# Minibinder variants against a putative lactoylglutathione lyase relative

The target is a putative bacterial enzyme related to lactoylglutathione lyase.

Target sequence: MRPTTASPCITTKRVGETRDFYIRHFGARATFDCGWFVSLDLGAGLSLQFMEPQGEQPSCNTAGLTYNFCVEDVDGEHRLMTAAGLVPVMPIEDHPWGDRGFAVQDPNGVVLYVYANREPSAEFRQFYAPQAIDDR

Starting binder: GLSRVEKLQLQLAEIEGKIEMLQKILKKLRKELAAAEDDGDEDKAKELRQQISDVKNFIFMARYAFAQMAKDLQEAIEAENN

Computed backbone of the complex, before any changes:
């Protein structure tokens, strides 16, 4: 299989709240919105979809679900998100595996890890493929 | 309140309406895409193709949900008769 696109779709009762969260904090643009389902464009080829449960469908169980967002200025993003009232579930910090990042949650409990690449420690450099660090 | 059978019957009617609405939206989007292609507006055409893909996917998911609710309704009817 060679898909031309892919996006997760989360079944949630909070479609509108979730849409507004990503528009406000992630600069998302709604490309389709009929009230009970929404498609968002987050840029960089990333899209997210949200749909109300139909019939006896459960809402998505988001425990263990994380989205990773590589950004240019992670400190700037941290300041903007905290000023907007988001409380990180993981504080902003340099990590020895080679990034600096923090995490917030969306209204459905999805963990959103926001980071920028940094030089990994000597210990962690050994786990990278030969060209992977340079490609960062 | 409503029995499970009555709730499922209402939900089936609702999802049928949602599918019909999405089909009308799909028809309109296809007409708009044809116009954008005729005008050479490739930025608009790309946006419309993505919207069409999303609507097709939502129609598929709604039809899948309909099929499951129809099975659940049959089970609920059988449970009331026992």
């Amino acid at each position: 299989m060679r898909p031309t696109t892919a996006s997760p779709c989360i079944t949630t009762k909070r479609v509108g709240e979730t849409r507004d969260f990503y528009i406000r904090h992630f600069g998302a643009r709604a490309t389709f919105d009929c009230g009970w389902f929404v498609s968002l464009d987050l840029g960089a080829g990333l899209s997210l979809q949200f749909m109300e449960p139909q019939g006896e469908q459960p809402s998505c169980n988001t425990a263990g679900l994380t989205y990773n967002f590589c950004v240019e200025d992670v400190d700037g993003e941290h300041r903007l998100m905290t000023a907007a009232g988001l409380v990180p579930v993981m504080p902003i910090e340099d990590h020895p595996w080679g990034d600096r990042g923090f995490a917030v949650q969306d209204p459905n409990g999805v963990v959103l890890y926001v980071y920028a690449n940094r030089e990994p420690s000597a210990e962690f450099r050994q786990f990278y493929a030969p060209q992977a660090i340079d490609d960062r | 309140g409503l029995s499970r059978v009555e709730k499922l019957q209402l939900q089936l009617a609702e999802i049928e309406g949602k599918i019909e609405m999405l089909q009308k939206i799909l028809k309109k989007l296809r007409k708009e895409l044809a116009a954008a292609e005729d005008d050479g507006d490739e930025d608009k055409a790309k946006e419309l193709r993505q919207q069409i893909s999303d609507v097709k996917n939502f129609i598929f998911m709604a039809r899948y949900a309909f099929a499951q609710m129809a099975k659940d309704l049959q089970e609920a009817i059988e449970a009331e008769n026992n």

All structures and binding effects here are computed rather than measured, and the predictions may be mistaken.

Variant 1. F58G removes a ring from the binder's second helix, where Phe58 lies against the target's Phe37, Gln49 and Met51. The variant is a better predicted binder than the starting design and becomes the baseline for further substitutions. Gly58 only grazes Phe37, but the binder's Asp54 gains a hydrogen bond to target Thr31 and packing against Phe32, while giving up its bond to Gln49. Losing the ring may let the helix settle more comfortably against the target's strands.

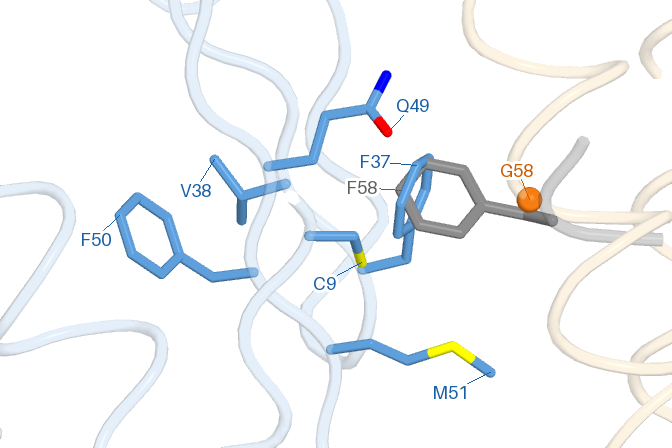
F58G near target Phe37, Gln49 and Met51, with the old side chain in gray, the new residue in orange and target residues in blue. Throughout, dashed lines are the polar contacts of just the one model drawn; the text follows the consensus of the predictions, so the two can differ.

Variant 2. M61I puts a branched side chain in place of Met61, which touches the target's Met51 from the second helix. Predicted binding is about the same, and the baseline stays. Ile61 keeps that contact and also reaches target Cys9, so the extra hydrophobic packing seems to be worth little here.

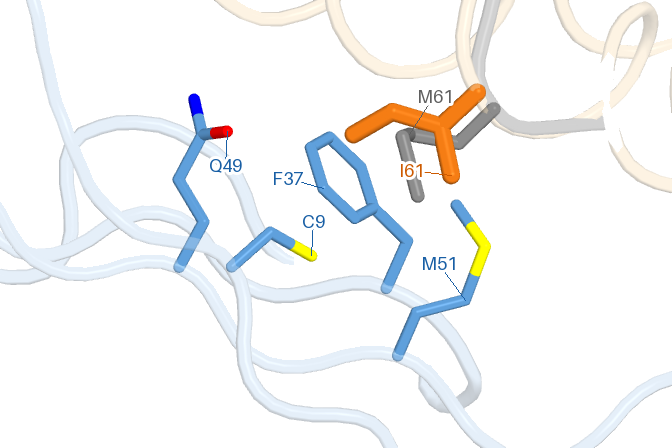
M61I beside target Cys9, Phe37, Gln49 and Met51.

Variant 3. D54E lengthens Asp54, a second-helix residue that hydrogen-bonds to the target's Thr31 and Ser39 and packs against Phe32 and Ser39. The predicted effect is negative, so Asp54 stays. Glu54 keeps both hydrogen bonds but loses Phe32, and the binder's Gln50 comes off Thr31. The charge is unchanged, which suggests that the shorter reach of aspartate matters.

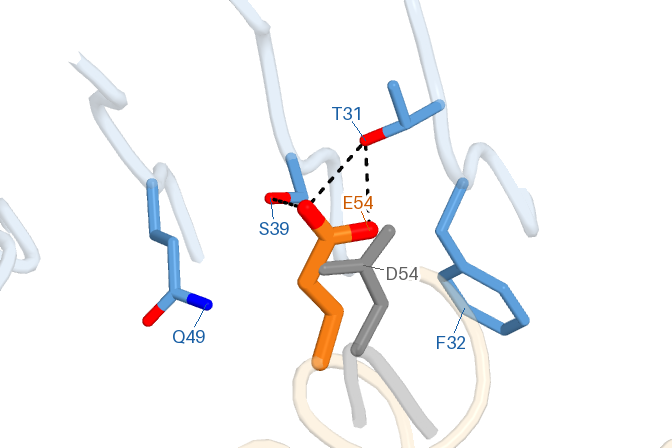
D54E among target Thr31, Phe32, Ser39 and Gln49.

Variant 4. A65V enlarges Ala65, which rests on the target's loop residue Gln54 from farther along the second helix. Predicted binding is much weaker, and the substitution is dropped. No reliable bound arrangement emerges, so there are no new contacts to read. Valine may be too wide for the space, and its branching also suits a helix less well.

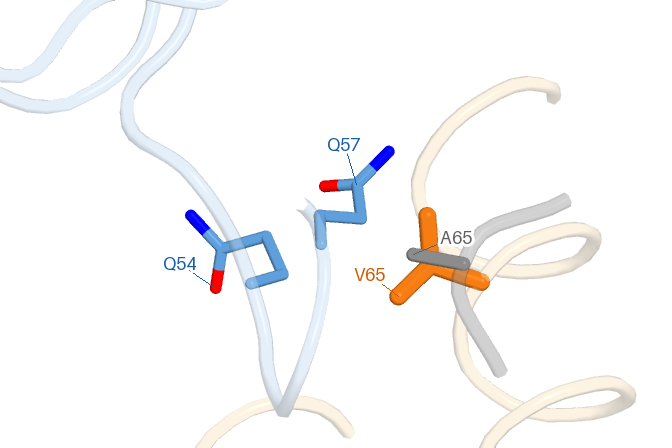
A65V next to target Gln54 and Gln57.

Variant 5. A65P replaces the same alanine, and its contact with target Gln54, with proline. The modelled interface deteriorates, and Ala65 remains. Pro65 touches target Gln57 instead, while the binder's Leu8 leaves Glu56 and its Met69 leaves Gln54. Proline lacks the backbone amide hydrogen that a helix uses, so it probably distorts this stretch. Both results here point to a small, helix-friendly residue.

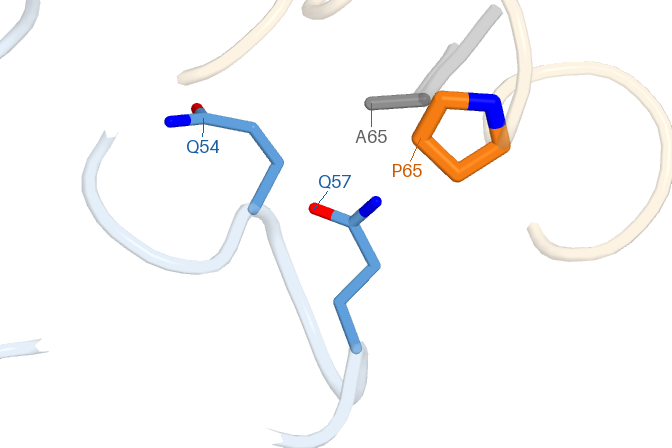
A65P next to target Gln54 and Gln57.

Variant 6. K18E, L22R and D54S are made together. In the first helix, Lys18 lies on the target's Trp36 and hydrogen-bonds to Gln54, and Leu22 packs against Phe32 and Trp36; in the second, Asp54 bonds to Thr31 and Ser39. This is a far poorer predicted binder, and it is discarded. The model finds no convincing placement. Charge reversal, a charge against aromatic rings and a shortened hydrogen-bonding side chain could each hurt, but their effects cannot be separated.

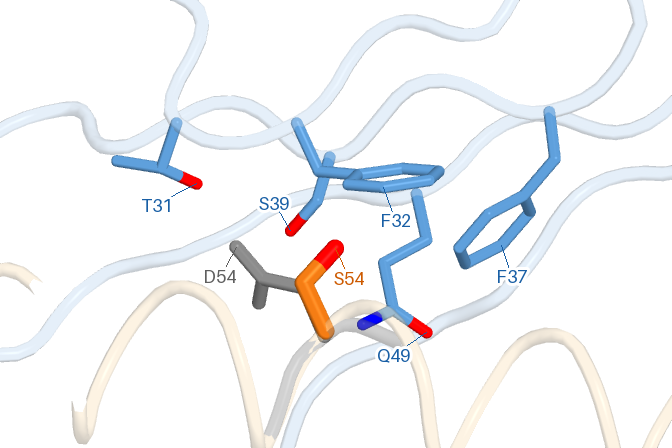
D54S near target Thr31, Phe32 and Ser39, with the variant laid onto the earlier design's pose.

Variant 7. K18Y, Q51A and N57W change the lysine that contacts target Trp36 and Gln54, plus two second-helix residues with only glancing contacts, Gln51 at Thr31 and Asn57 at Phe37 and Gln49. The predicted effect is strongly negative, and the baseline holds. Again the binding mode is unresolved. The two new rings may crowd the interface, though no single substitution can be blamed.

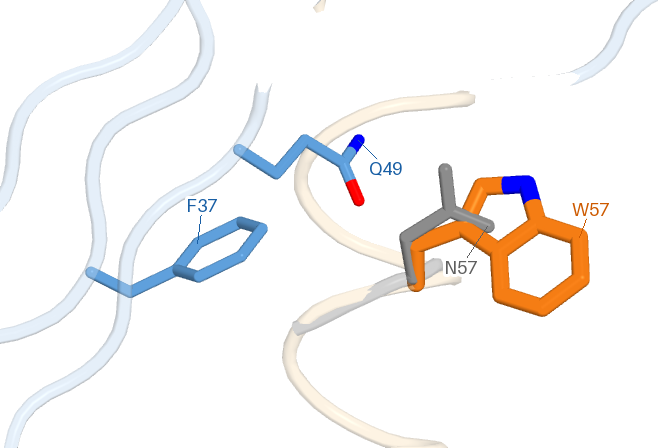
N57W near target Phe37 and Gln49, with the variant superimposed on the earlier design's pose.

Variant 8. A62L extends Ala62, which hardly reaches the target's Trp36 and Met51 from the second helix. The modelled interface improves, and this becomes the baseline. Leu62 packs against Trp36, Met51 and Gln54, and the binder's Gln51 regains a hydrogen bond to the Thr31 backbone, although Leu8 and Met69 each lose some loop contact. Leucine probably fills a largely hydrophobic gap that alanine leaves open.

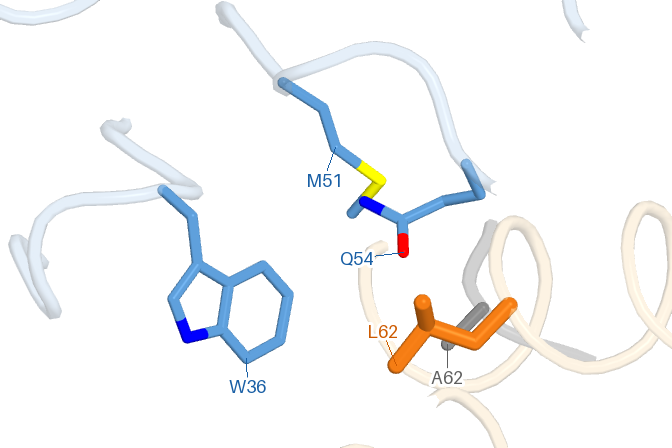
A62L among target Trp36, Met51 and Gln54.

Variant 9. R4S shortens Arg4, near the start of the first helix, which forms a salt bridge with the target's Glu56. The predicted effect is neutral, and Arg4 is retained. Ser4 has no lasting target contact, and the binder's Asp72 is no longer close to the like-charged Glu56. The bridge may be too exposed to contribute much, or relief of that repulsion may offset its loss.

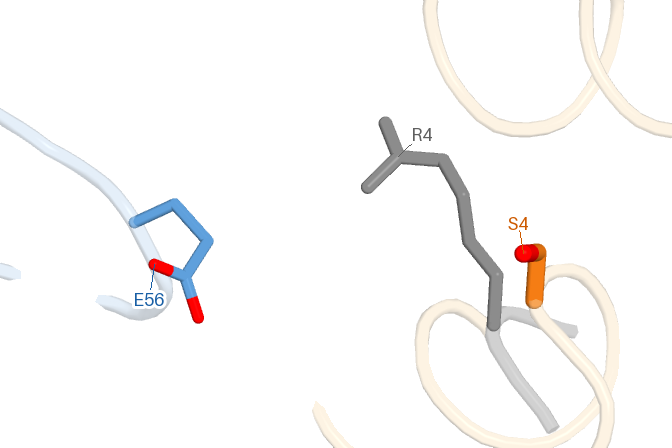
R4S near target Glu56.

Variant 10. V55E places an acid at Val55, which packs on the target's Phe32 from the second helix. The modelled interface deteriorates sharply, so valine stays. Glu55 still touches Phe32, and polar contacts appear elsewhere, including a salt bridge from binder Glu47 to target Arg29, but the binder's Gln50 and Gln51 both lose Thr31. The likely cost is stripping water from a carboxylate to press it against a nonpolar ring.

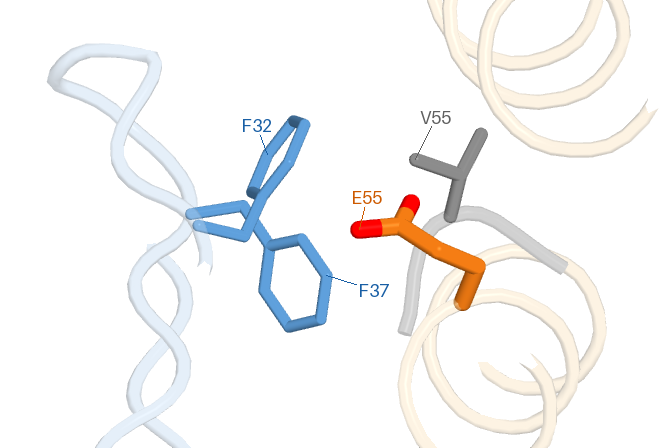
V55E beside target Phe32 and Phe37.

Variant 11. R4K swaps the arginine paired with target Glu56 for another basic residue. Predicted binding is essentially unchanged, as is the baseline. Lys4 makes no steady contact despite its charge, and binder Asp72 again sits away from Glu56. As with serine, the salt bridge appears dispensable.

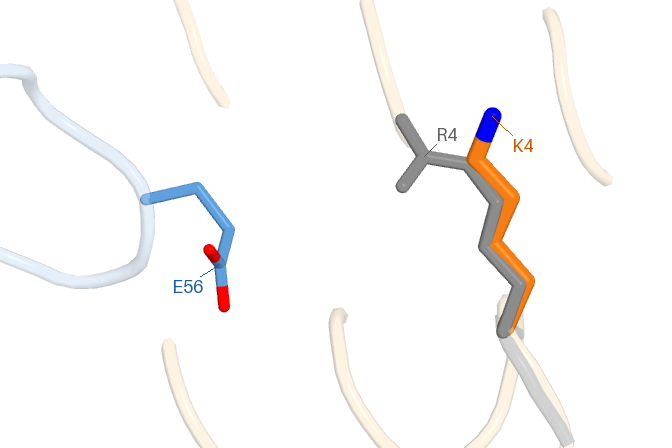
R4K near target Glu56.

Variant 12. M69Q makes a polar residue of Met69, which lies on the target's Gly55 late in the second helix. Predicted binding is stronger, and Gln69 joins the baseline. It only brushes Gly55 and Glu56, so the contacts do not explain the gain. An amide may simply suit this polar loop better than methionine does.

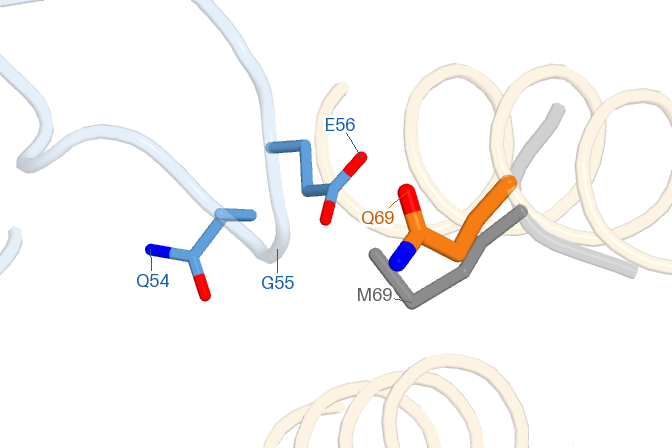
M69Q beside target Gln54, Gly55 and Glu56.

Variant 13. G58V restores a side chain at Gly58, which makes only faint contact with the target's Phe37 and Met51. The variant is a poorer predicted binder, so glycine is kept. Val58 packs on Trp36, Phe37 and Met51, but the binder's Ile25 and Asp54 lose Phe32, and Gln50 loses Thr31. Like the original phenylalanine, valine may prop the helix up, adding local contact at its neighbors' expense.

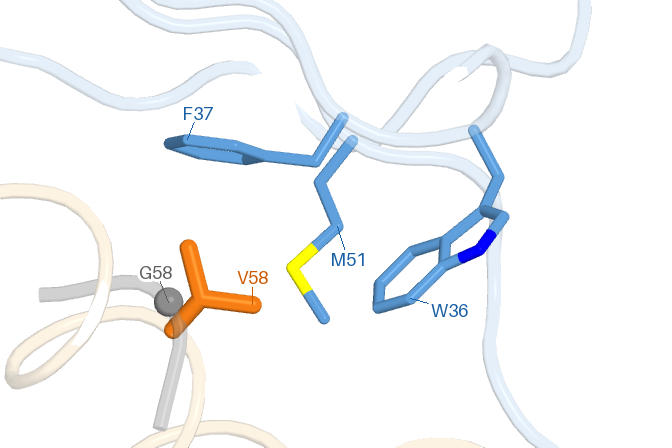
G58V among target Trp36, Phe37 and Met51.

Variant 14. K28E, M61G and D72K come as a set. Lys28, in the first helix, has no steady target contact; in the second, Met61 now packs on the target's Cys9 and Met51, and Asp72 sits near the like-charged Glu56. The predicted effect is positive, and all three enter the baseline. Lys72 forms a salt bridge with Glu56, Gln69 settles onto Gly55, and neither Glu28 nor Gly61 holds a target contact. Turning repulsion into attraction is a plausible reason, but no variant isolates it, and removing bulk at 61 could also help.

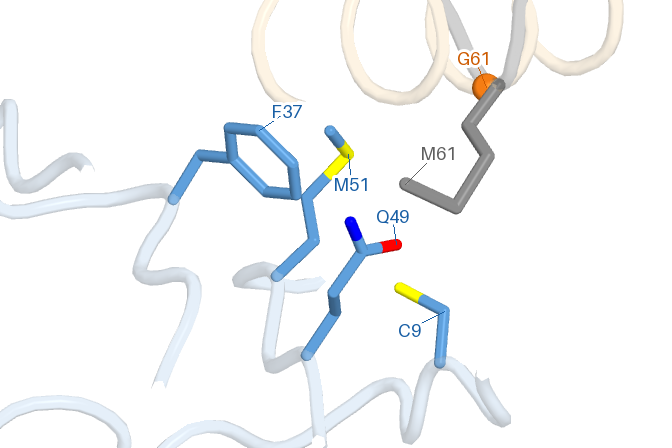
M61G beside target Cys9, Phe37, Gln49 and Met51.

Variant 15. Q51Y puts a ring at Gln51, which hydrogen-bonds from the second helix to the backbone of the target's Thr31. Predicted binding is weaker, and the substitution is not carried forward. Tyr51 packs against Thr31 without that bond. The strand's backbone is probably better served by an amide partner than by extra surface.

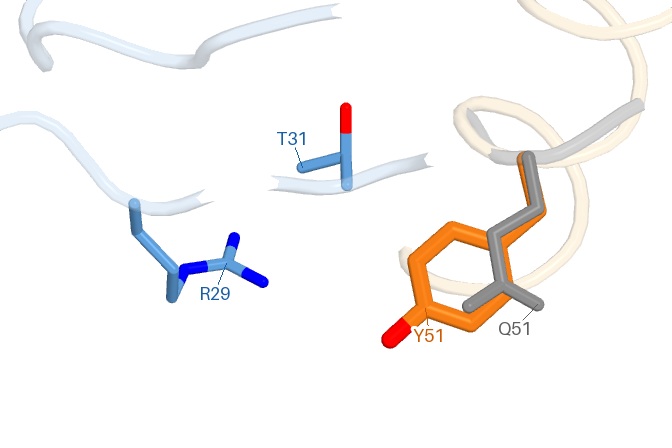
Q51Y near target Arg29 and Thr31.

Variant 16. D54M gives a nonpolar side chain to position 54, where aspartate bonds to the target's Thr31 and Ser39 and touches Phe32. The result is a much poorer predicted binder, and the baseline stands. Met54 packs on Ser39 and Gln49 but loses both hydrogen bonds and Phe32, and binder Gln50 again leaves Thr31. Together with D54E, this suggests that both length and polarity matter.

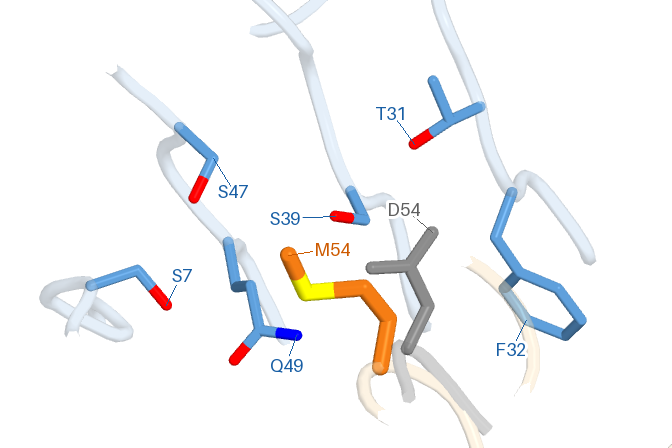
D54M among target Thr31, Phe32, Ser39 and Gln49.

The best design is variant 14, which carries K28E, F58G, M61G, A62L, M69Q and D72K. It is a far better predicted binder than the start, with a confidently modelled interface.

Final binder: GLSRVEKLQLQLAEIEGKIEMLQKILKELRKELAAAEDDGDEDKAKELRQQISDVKNGIFGLRYAFAQQAKKLQEAIEAENN

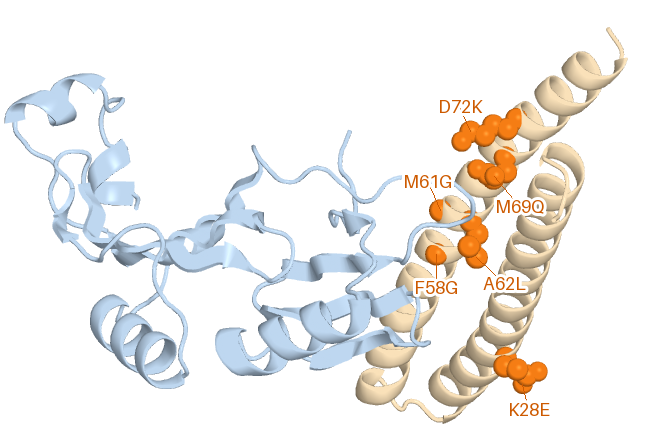
The whole final complex, with the target in pale blue, the binder in pale orange and side chains that differ from the start as orange spheres.

The predictions favor nonpolar cover for the target's Phe32, Trp36 and Met51. Binder Val55 and Leu62 supply it from the second helix, joined by Met21, Leu22 and Ile25 from the first, although those three are not tested individually. On the target's strands, the preference is for a short acid at binder position 54 to bond with Thr31 and Ser39, and an amide at 51 for the Thr31 backbone. Binder Asn57 adds a hydrogen bond to Gln49 in the final model.

Along the target's Gln54 to Glu56 loop, the predictions favor alanine at binder position 65 and glutamine at 69, which in the final model bonds to the Glu56 backbone. Lys18 bonds to target Gln54 and Lys72 pairs with Glu56, but both positions are changed only in combinations. Positions 4 and 61 appear tolerant.

The models prefer glycine at 58 to either larger residue tried. They disfavor an acid at 55, a longer or nonpolar side chain at 54, tyrosine at 51, and valine or proline at 65. Added bulk is predicted to help where there seems to be a gap, as at 62, and to hurt where the helix appears to need a close approach.